# Nanobody replacements against a bacterial sensor histidine kinase

This site asks a binder to cover a sheet where small hydrophobic side chains sit among hydroxyl groups and an arginine, bordered by acidic loops. Burying such a surface means shielding its nonpolar patches without stranding its charges. The target is an actinomycete sensor histidine kinase, possibly a single domain of it. All structures and outcomes here are computed, and none has been tested experimentally.

Target sequence: MAWRIYPTALDELGLRAALAGVAERAGVPVTVHDGLAARPASEIETAVYFVAREAITNAVKHAGAHDILVVLTEDERTVSVAISDDGRGGADPSGSGLSGLARRVLALDGTFTVDSPPGGPTRIAATLPKEPPCG

Starting nanobody: QVQLQESGGGLVQPGGSLRLSCAASGRILSIIEVSWFRQAPGKEREFVAVASWSGRFTFYADSVQGRFTVSRDDAKNTVYLQMNSLKPEDTAVYYCAIWVAVRGLPPSLYWGQGTQVTVSA

Numbering runs sequentially along each chain, without an antibody scheme. Replaced residues always belong to the binder. Each variant is compared with the parent sequence, the best design up to that point, and is carried forward only if it improves on it.

## Histidine in place of Leu29, lysine in place of Phe57

With these replacements, the predicted verdict is impaired binding. Leu29 in CDR1 only grazes the target's Glu74, while Phe57 in CDR2 lies against the target's Asp67, Asp85 and Asp86. Lysine might seem suited to those acids, yet the variant has no reliable pose. Either replacement could be responsible.

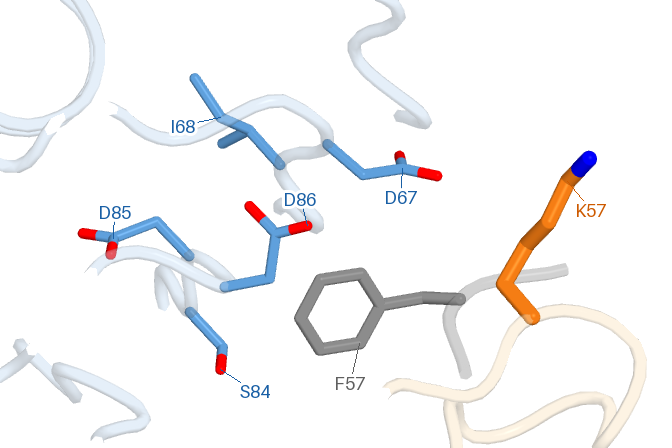
Lysine in place of Phe57, overlaid on the parent pose near target Asp67, Asp85 and Asp86, with the old side chain gray, the new orange and target residues blue. In every panel, a dashed line is a polar contact in that particular model; the text follows the consensus of the predictions, so the two can differ.

## Asparagine in place of Phe57

The Asn57 variant looks like a worse binder than the parent in the prediction, and its placement is uncertain. Asparagine could hydrogen-bond to the target's aspartates, but offers much less surface. Broad packing probably matters more here than polarity.

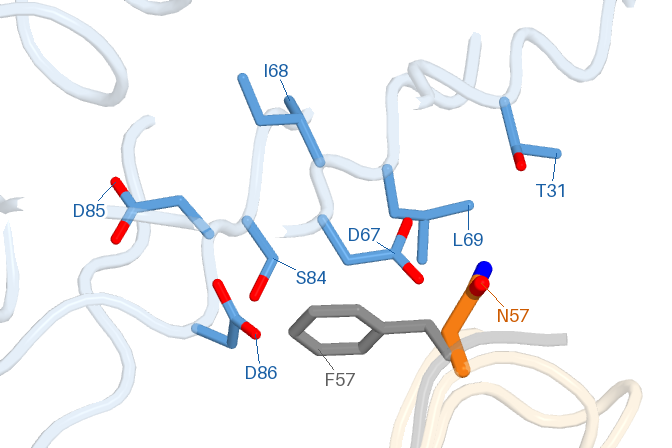
Asparagine in place of Phe57, overlaid on the parent pose near target Asp67, Asp85 and Asp86.

## Phenylalanine in place of Ala101

This replacement is a predicted gain for binding and is carried forward. Ala101 in CDR3 touches only the target's Thr73, whereas the ring also reaches the target's Val71 and Ser80. Covering more of these small strand residues plausibly supplies the benefit.

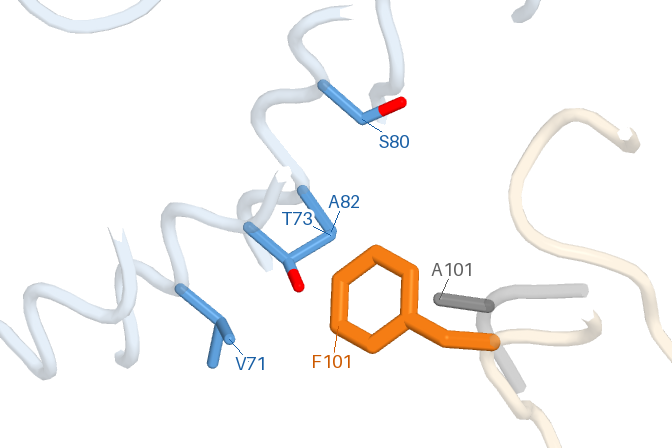
Phenylalanine in place of Ala101, with target Val71, Thr73 and Ser80.

## Alanine in place of Val50

Alanine here is expected to leave the nanobody a weaker binder, with no dependable pose. Val50 in CDR2 touches the target's Pro121 in the starting design but has no consistent contact in this parent. Contacts therefore do not explain the loss; valine may support neighbouring binder side chains.

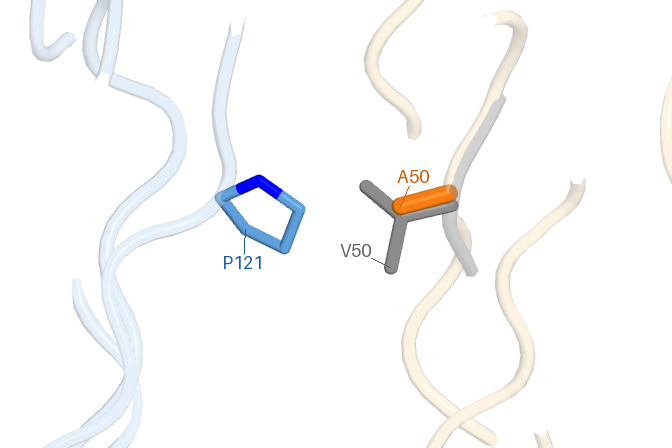
Alanine in place of Val50, overlaid on the parent pose near target Pro121.

## Aspartate in place of Glu33

Predicted affinity declines sharply from the parent. Glu33 in CDR1 hydrogen-bonds to the target's Ser84 and forms a salt bridge with the target's Arg123. Aspartate keeps the charge but is one methylene shorter, which may make both partners harder to engage. No convincing complex emerges.

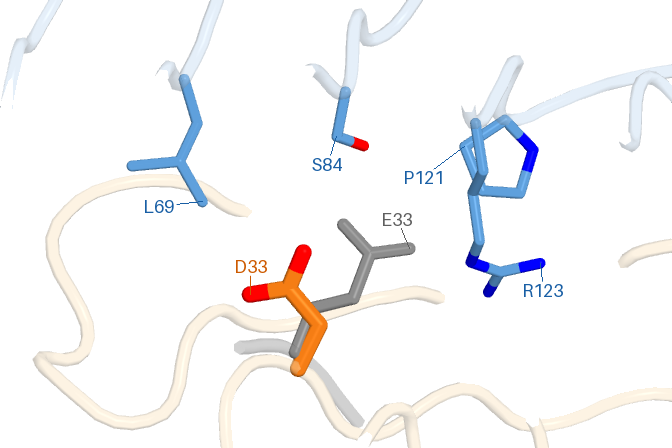
Aspartate in place of Glu33, overlaid on the parent pose near target Ser84 and Arg123.

## Tyrosine in place of Phe59

Modelling suggests that tyrosine greatly hinders recognition of the target. Phe59 in CDR2 rests on the target's Asp86, and the variant cannot be placed with confidence. The added hydroxyl lengthens an already large side chain and may crowd this loop.

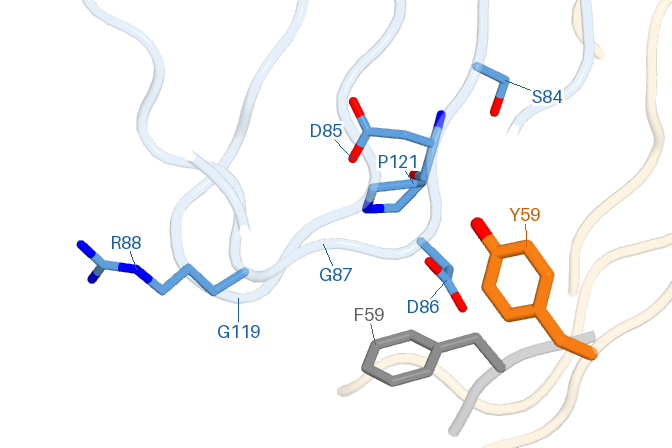
Tyrosine in place of Phe59, with target Asp86, Gly87 and Arg88.

## Aspartate in place of Phe59

If aspartate is introduced instead, the computed verdict is severe impairment, again without a settled pose. A carboxylate takes the place of the ring beside the target's Asp86, so repulsion between like charges is a likely cause.

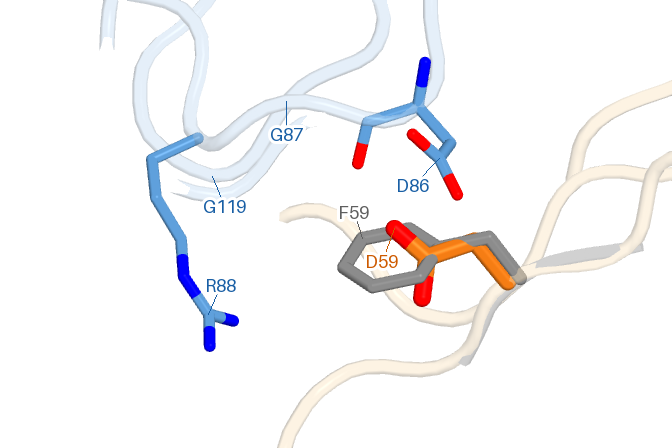
Aspartate in place of Phe59, overlaid on the parent pose near target Asp86 and Arg88.

## Glutamine in place of Phe57, tyrosine in place of Leu109

This variant is modelled as a far worse binder than the parent and has no trustworthy pose. Phe57 covers the target's Asp67, Ser84, Asp85 and Asp86, and Leu109 in CDR3 leans on the target's Arg123. Losing the ring fits the earlier results at position 57, though added bulk beside the arginine could also contribute.

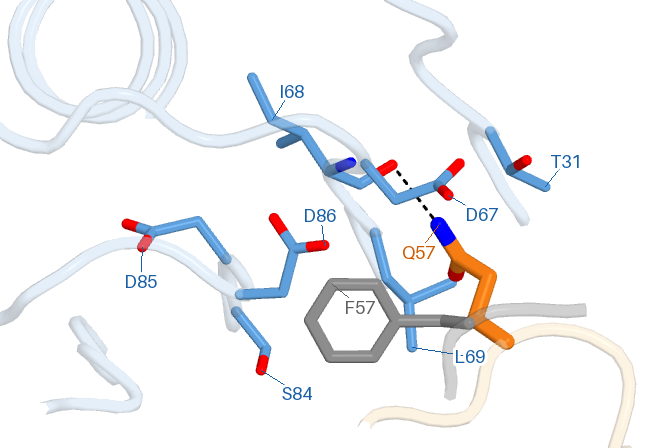
Glutamine in place of Phe57, with target Asp67, Ser84, Asp85 and Asp86.

## Asparagine in place of Arg103, tyrosine in place of Pro107

The pair is a large predicted loss for binding. In the parent's CDR3, Arg103 forms a salt bridge with the target's Glu76 and Pro107 sits on the target's Ala125. The variant removes the charge and swaps a compact, rigid residue for a bulky one. Either could account for its uncertain pose.

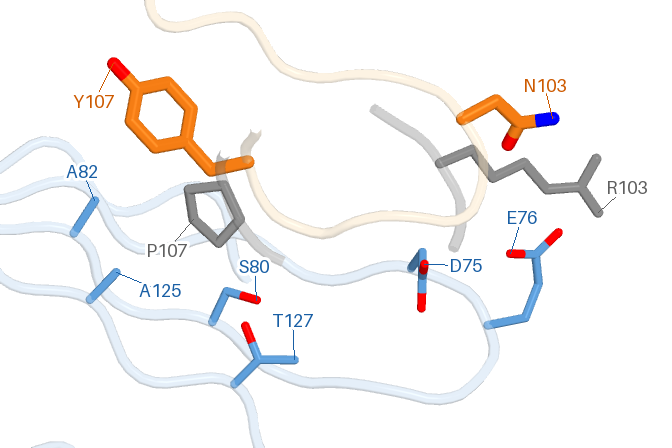
Asparagine in place of Arg103 and tyrosine in place of Pro107, overlaid on the parent pose near target Glu76 and Ala125.

## Alanine in place of Ser35

Alanine leaves the nanobody a much weaker binder in the prediction, with no secure placement. Ser35, at the end of CDR1, hydrogen-bonds to the target's Arg123. Since only the hydroxyl is removed, that bond appears important, perhaps because a covered arginine needs polar partners.

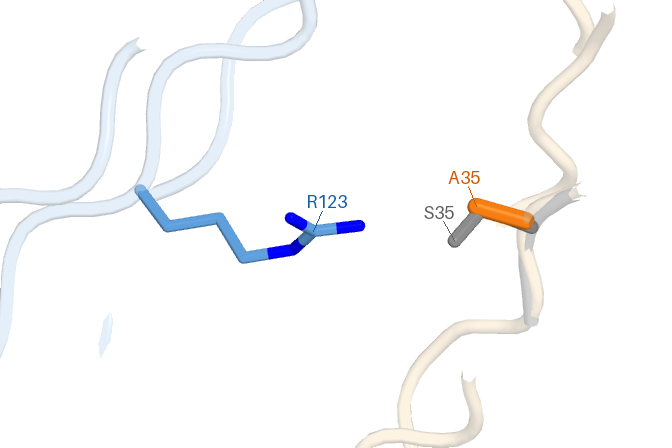
Alanine in place of Ser35, overlaid on the parent pose near target Arg123.

## Aspartate in place of Ser35, glutamate in place of Pro106

Computed affinity falls steeply, and the pose is unresolved. Aspartate could in principle pair with the target's Arg123, but may fit poorly in serine's space near the binder's own Glu33. Glutamate also displaces a CDR3 proline resting on the target's Thr111, so the effects cannot be separated.

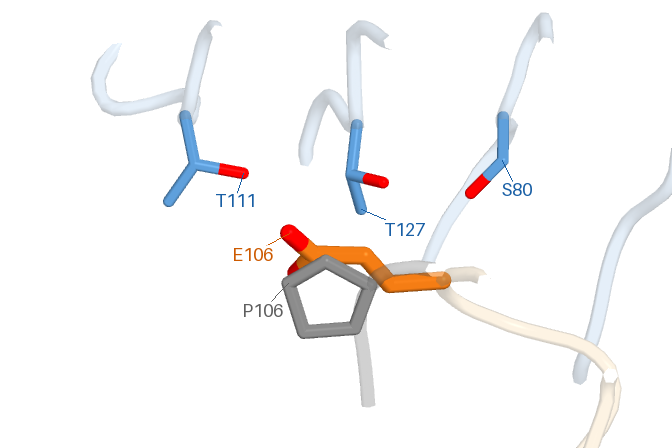
Glutamate in place of Pro106, overlaid on the parent pose near target Thr111 and Thr127.

## Methionine in place of Ser30

The model suggests that methionine enhances recognition, and it joins the parent sequence. Ser30 in CDR1 makes no lasting contact, while methionine reaches the target's His33 and Val71. Its long, flexible, nonpolar side chain probably covers strand surface that serine cannot reach.

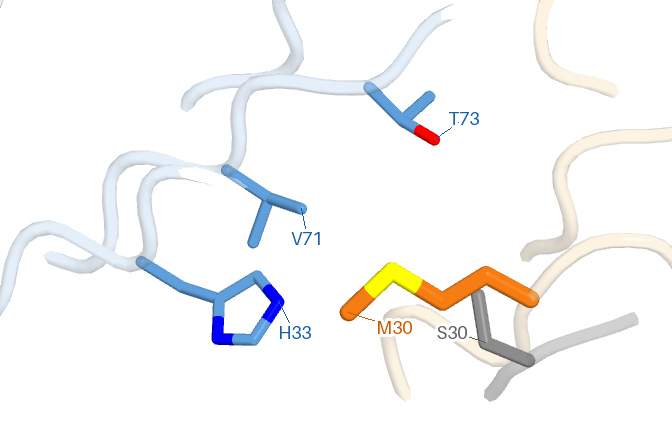
Methionine in place of Ser30, with target His33 and Val71.

## Proline in place of Glu33, valine in place of Leu109

With both introduced, binding is predicted to be impaired. The nanobody adopts a different pose, with Pro33 against the target's Thr31 and without glutamate's bonds to the target's Ser84 and Arg123. Leu109 only brushes the target's Asp115 and Arg123 in this parent, and valine makes no regular contact. Losing the polar anchor is the likelier cause, but is not isolated.

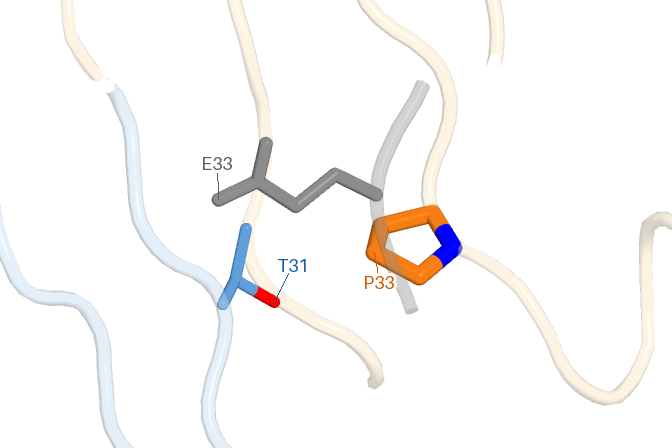
Proline in place of Glu33 near target Thr31, with the parent overlaid on the new pose.

## Tyrosine in place of Phe101, leucine in place of Arg103

This variant looks far worse than the parent in predicted binding and lacks a credible pose. Tyrosine adds a hydroxyl where Phe101 covers the target's Val71, Thr73 and Ser80. Arg103 only skims the target's Asp75 here, but leucine removes a positive charge beside an acidic loop. Either change may be costly.

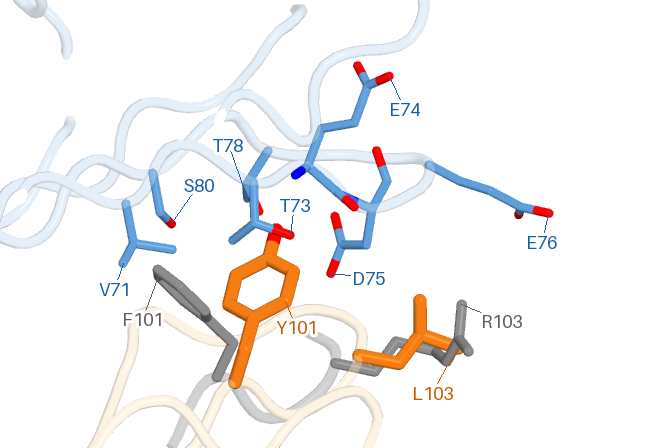
Tyrosine in place of Phe101 and leucine in place of Arg103, overlaid on the parent pose near target Val71, Thr73, Asp75 and Ser80.

## Aspartate in place of Ser54

This replacement is a computed gain for binding and is retained. Neither residue at this CDR2 position contacts the target consistently, so the interface offers no direct explanation. An effect on loop shape is possible.

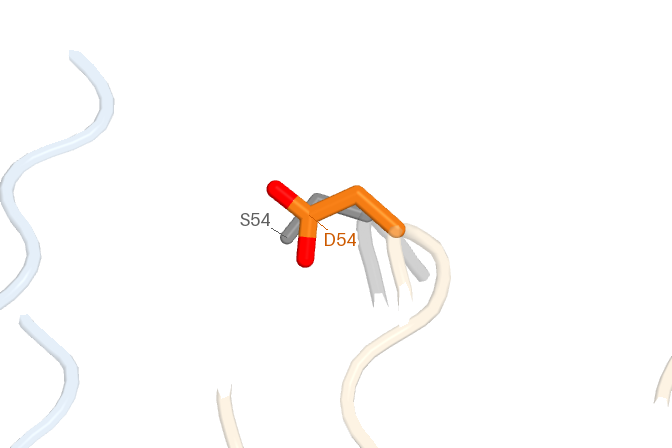
Aspartate in place of Ser54, with no target residue close enough to draw.

## Glycine in place of Pro106, threonine in place of Ser108

Together these are expected to make the nanobody a stronger binder, and both are kept. Pro106 rests on the target's Thr111, whereas glycine lightly touches the target's Ser80 and Thr127. Position 108 has no stable contact before or after. The binder's Pro107 gains packing on the target's Ala82, suggesting that CDR3 settles differently, though neither replacement can be credited alone.

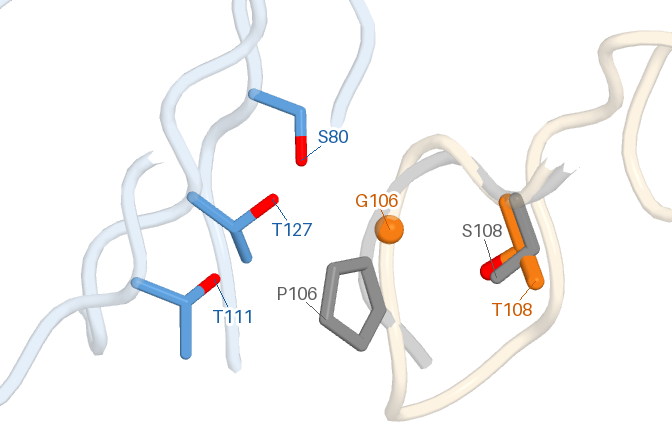
Glycine in place of Pro106 and threonine in place of Ser108, with target Ser80, Thr111 and Thr127.

## Aspartate in place of Glu33, proline in place of Gly106

Modelled affinity declines from the parent. Asp33 keeps both bonds to the target's Ser84 and Arg123, so the shorter acid can reach, if perhaps less comfortably. Pro106 grazes the target's Thr111 and Thr127. The binder's Trp99 gains contact with the target's Ala125, while its Pro107 loses the target's Ala82. The cost may come from either replacement.

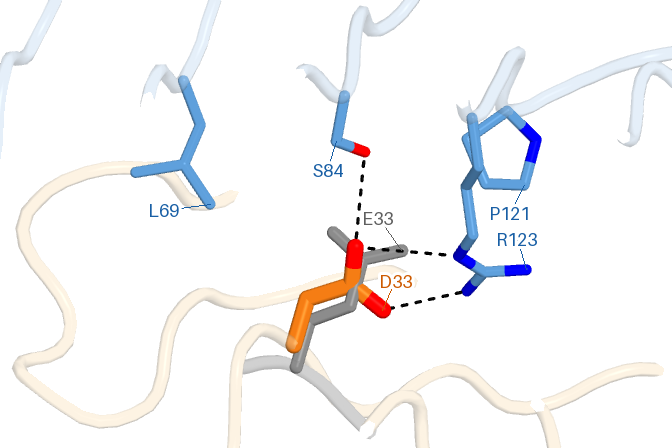
Aspartate in place of Glu33, with target Ser84 and Arg123.

## Serine in place of Phe59, alanine in place of Phe101

Modelling suggests that this pair improves recognition, and both are carried forward. Ser59 still packs against the target's Asp86 and adds a hydrogen bond, plausibly avoiding tyrosine's bulk and aspartate's charge. Ala101 gives up the target's Val71 and Ser80, keeping Thr73. Elsewhere, the binder's Ser52 and Arg56 gain contacts with the target's Leu69 and Thr31, respectively. CDR2 may seat more closely, but alanine could be helping or merely tolerated.

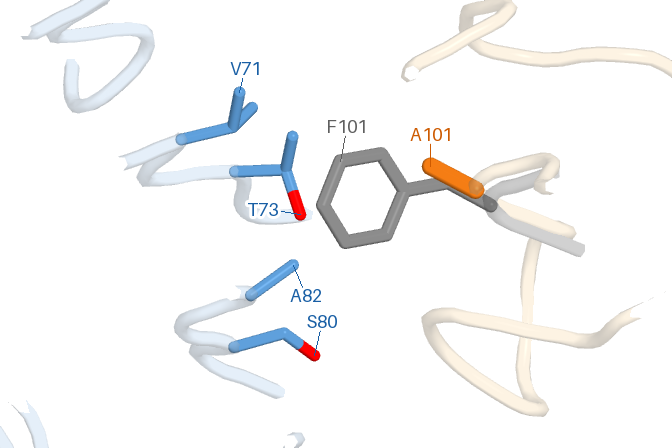
Alanine in place of Phe101, with target Val71, Thr73 and Ser80.

## The resulting design

This last variant is the best overall, with a confidently modelled interface and far better predicted binding than the start. It carries Met30, Asp54, Ser59, Gly106 and Thr108, while position 101 has returned to alanine.

Final sequence: QVQLQESGGGLVQPGGSLRLSCAASGRILMIIEVSWFRQAPGKEREFVAVASWDGRFTSYADSVQGRFTVSRDDAKNTVYLQMNSLKPEDTAVYYCAIWVAVRGLGPTLYWGQGTQVTVSA

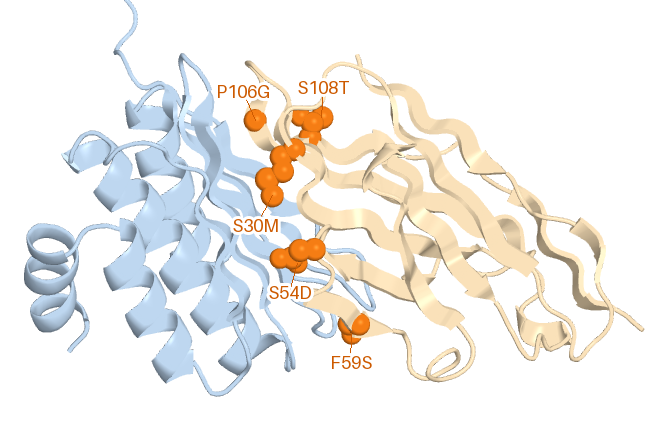
The final complex, with the target pale blue, the binder pale orange and side chains that differ from the start as orange spheres.

## What this target wants

The predictions favor a polar anchor around the target's Arg123 and Ser84, supplied by glutamate at binder position 33 and serine at 35. Around it they favor broad packing: Phe57 across the target's Asp67, Leu69 and Asp85, and Met30 on the target's His33 and Val71. The binder's Ile32 and Trp99 on the strands, and Phe37 and Phe47 at the target's Pro121 loop, also form the interface, although none was varied.

At the acidic edges, the preferred design offers a small hydrogen-bond donor at 59 to the target's Asp86 and arginine at 103 to the target's Glu76. It pairs Gly106 with a compact Pro107 against the sheet. Evidence for these choices comes from paired replacements, and the preferred size at 101 appears to depend on context.

The predictions argue against shortening Glu33, removing the Ser35 hydroxyl, shrinking Val50, exchanging Phe57 for a polar side chain, or placing tyrosine or aspartate at 59.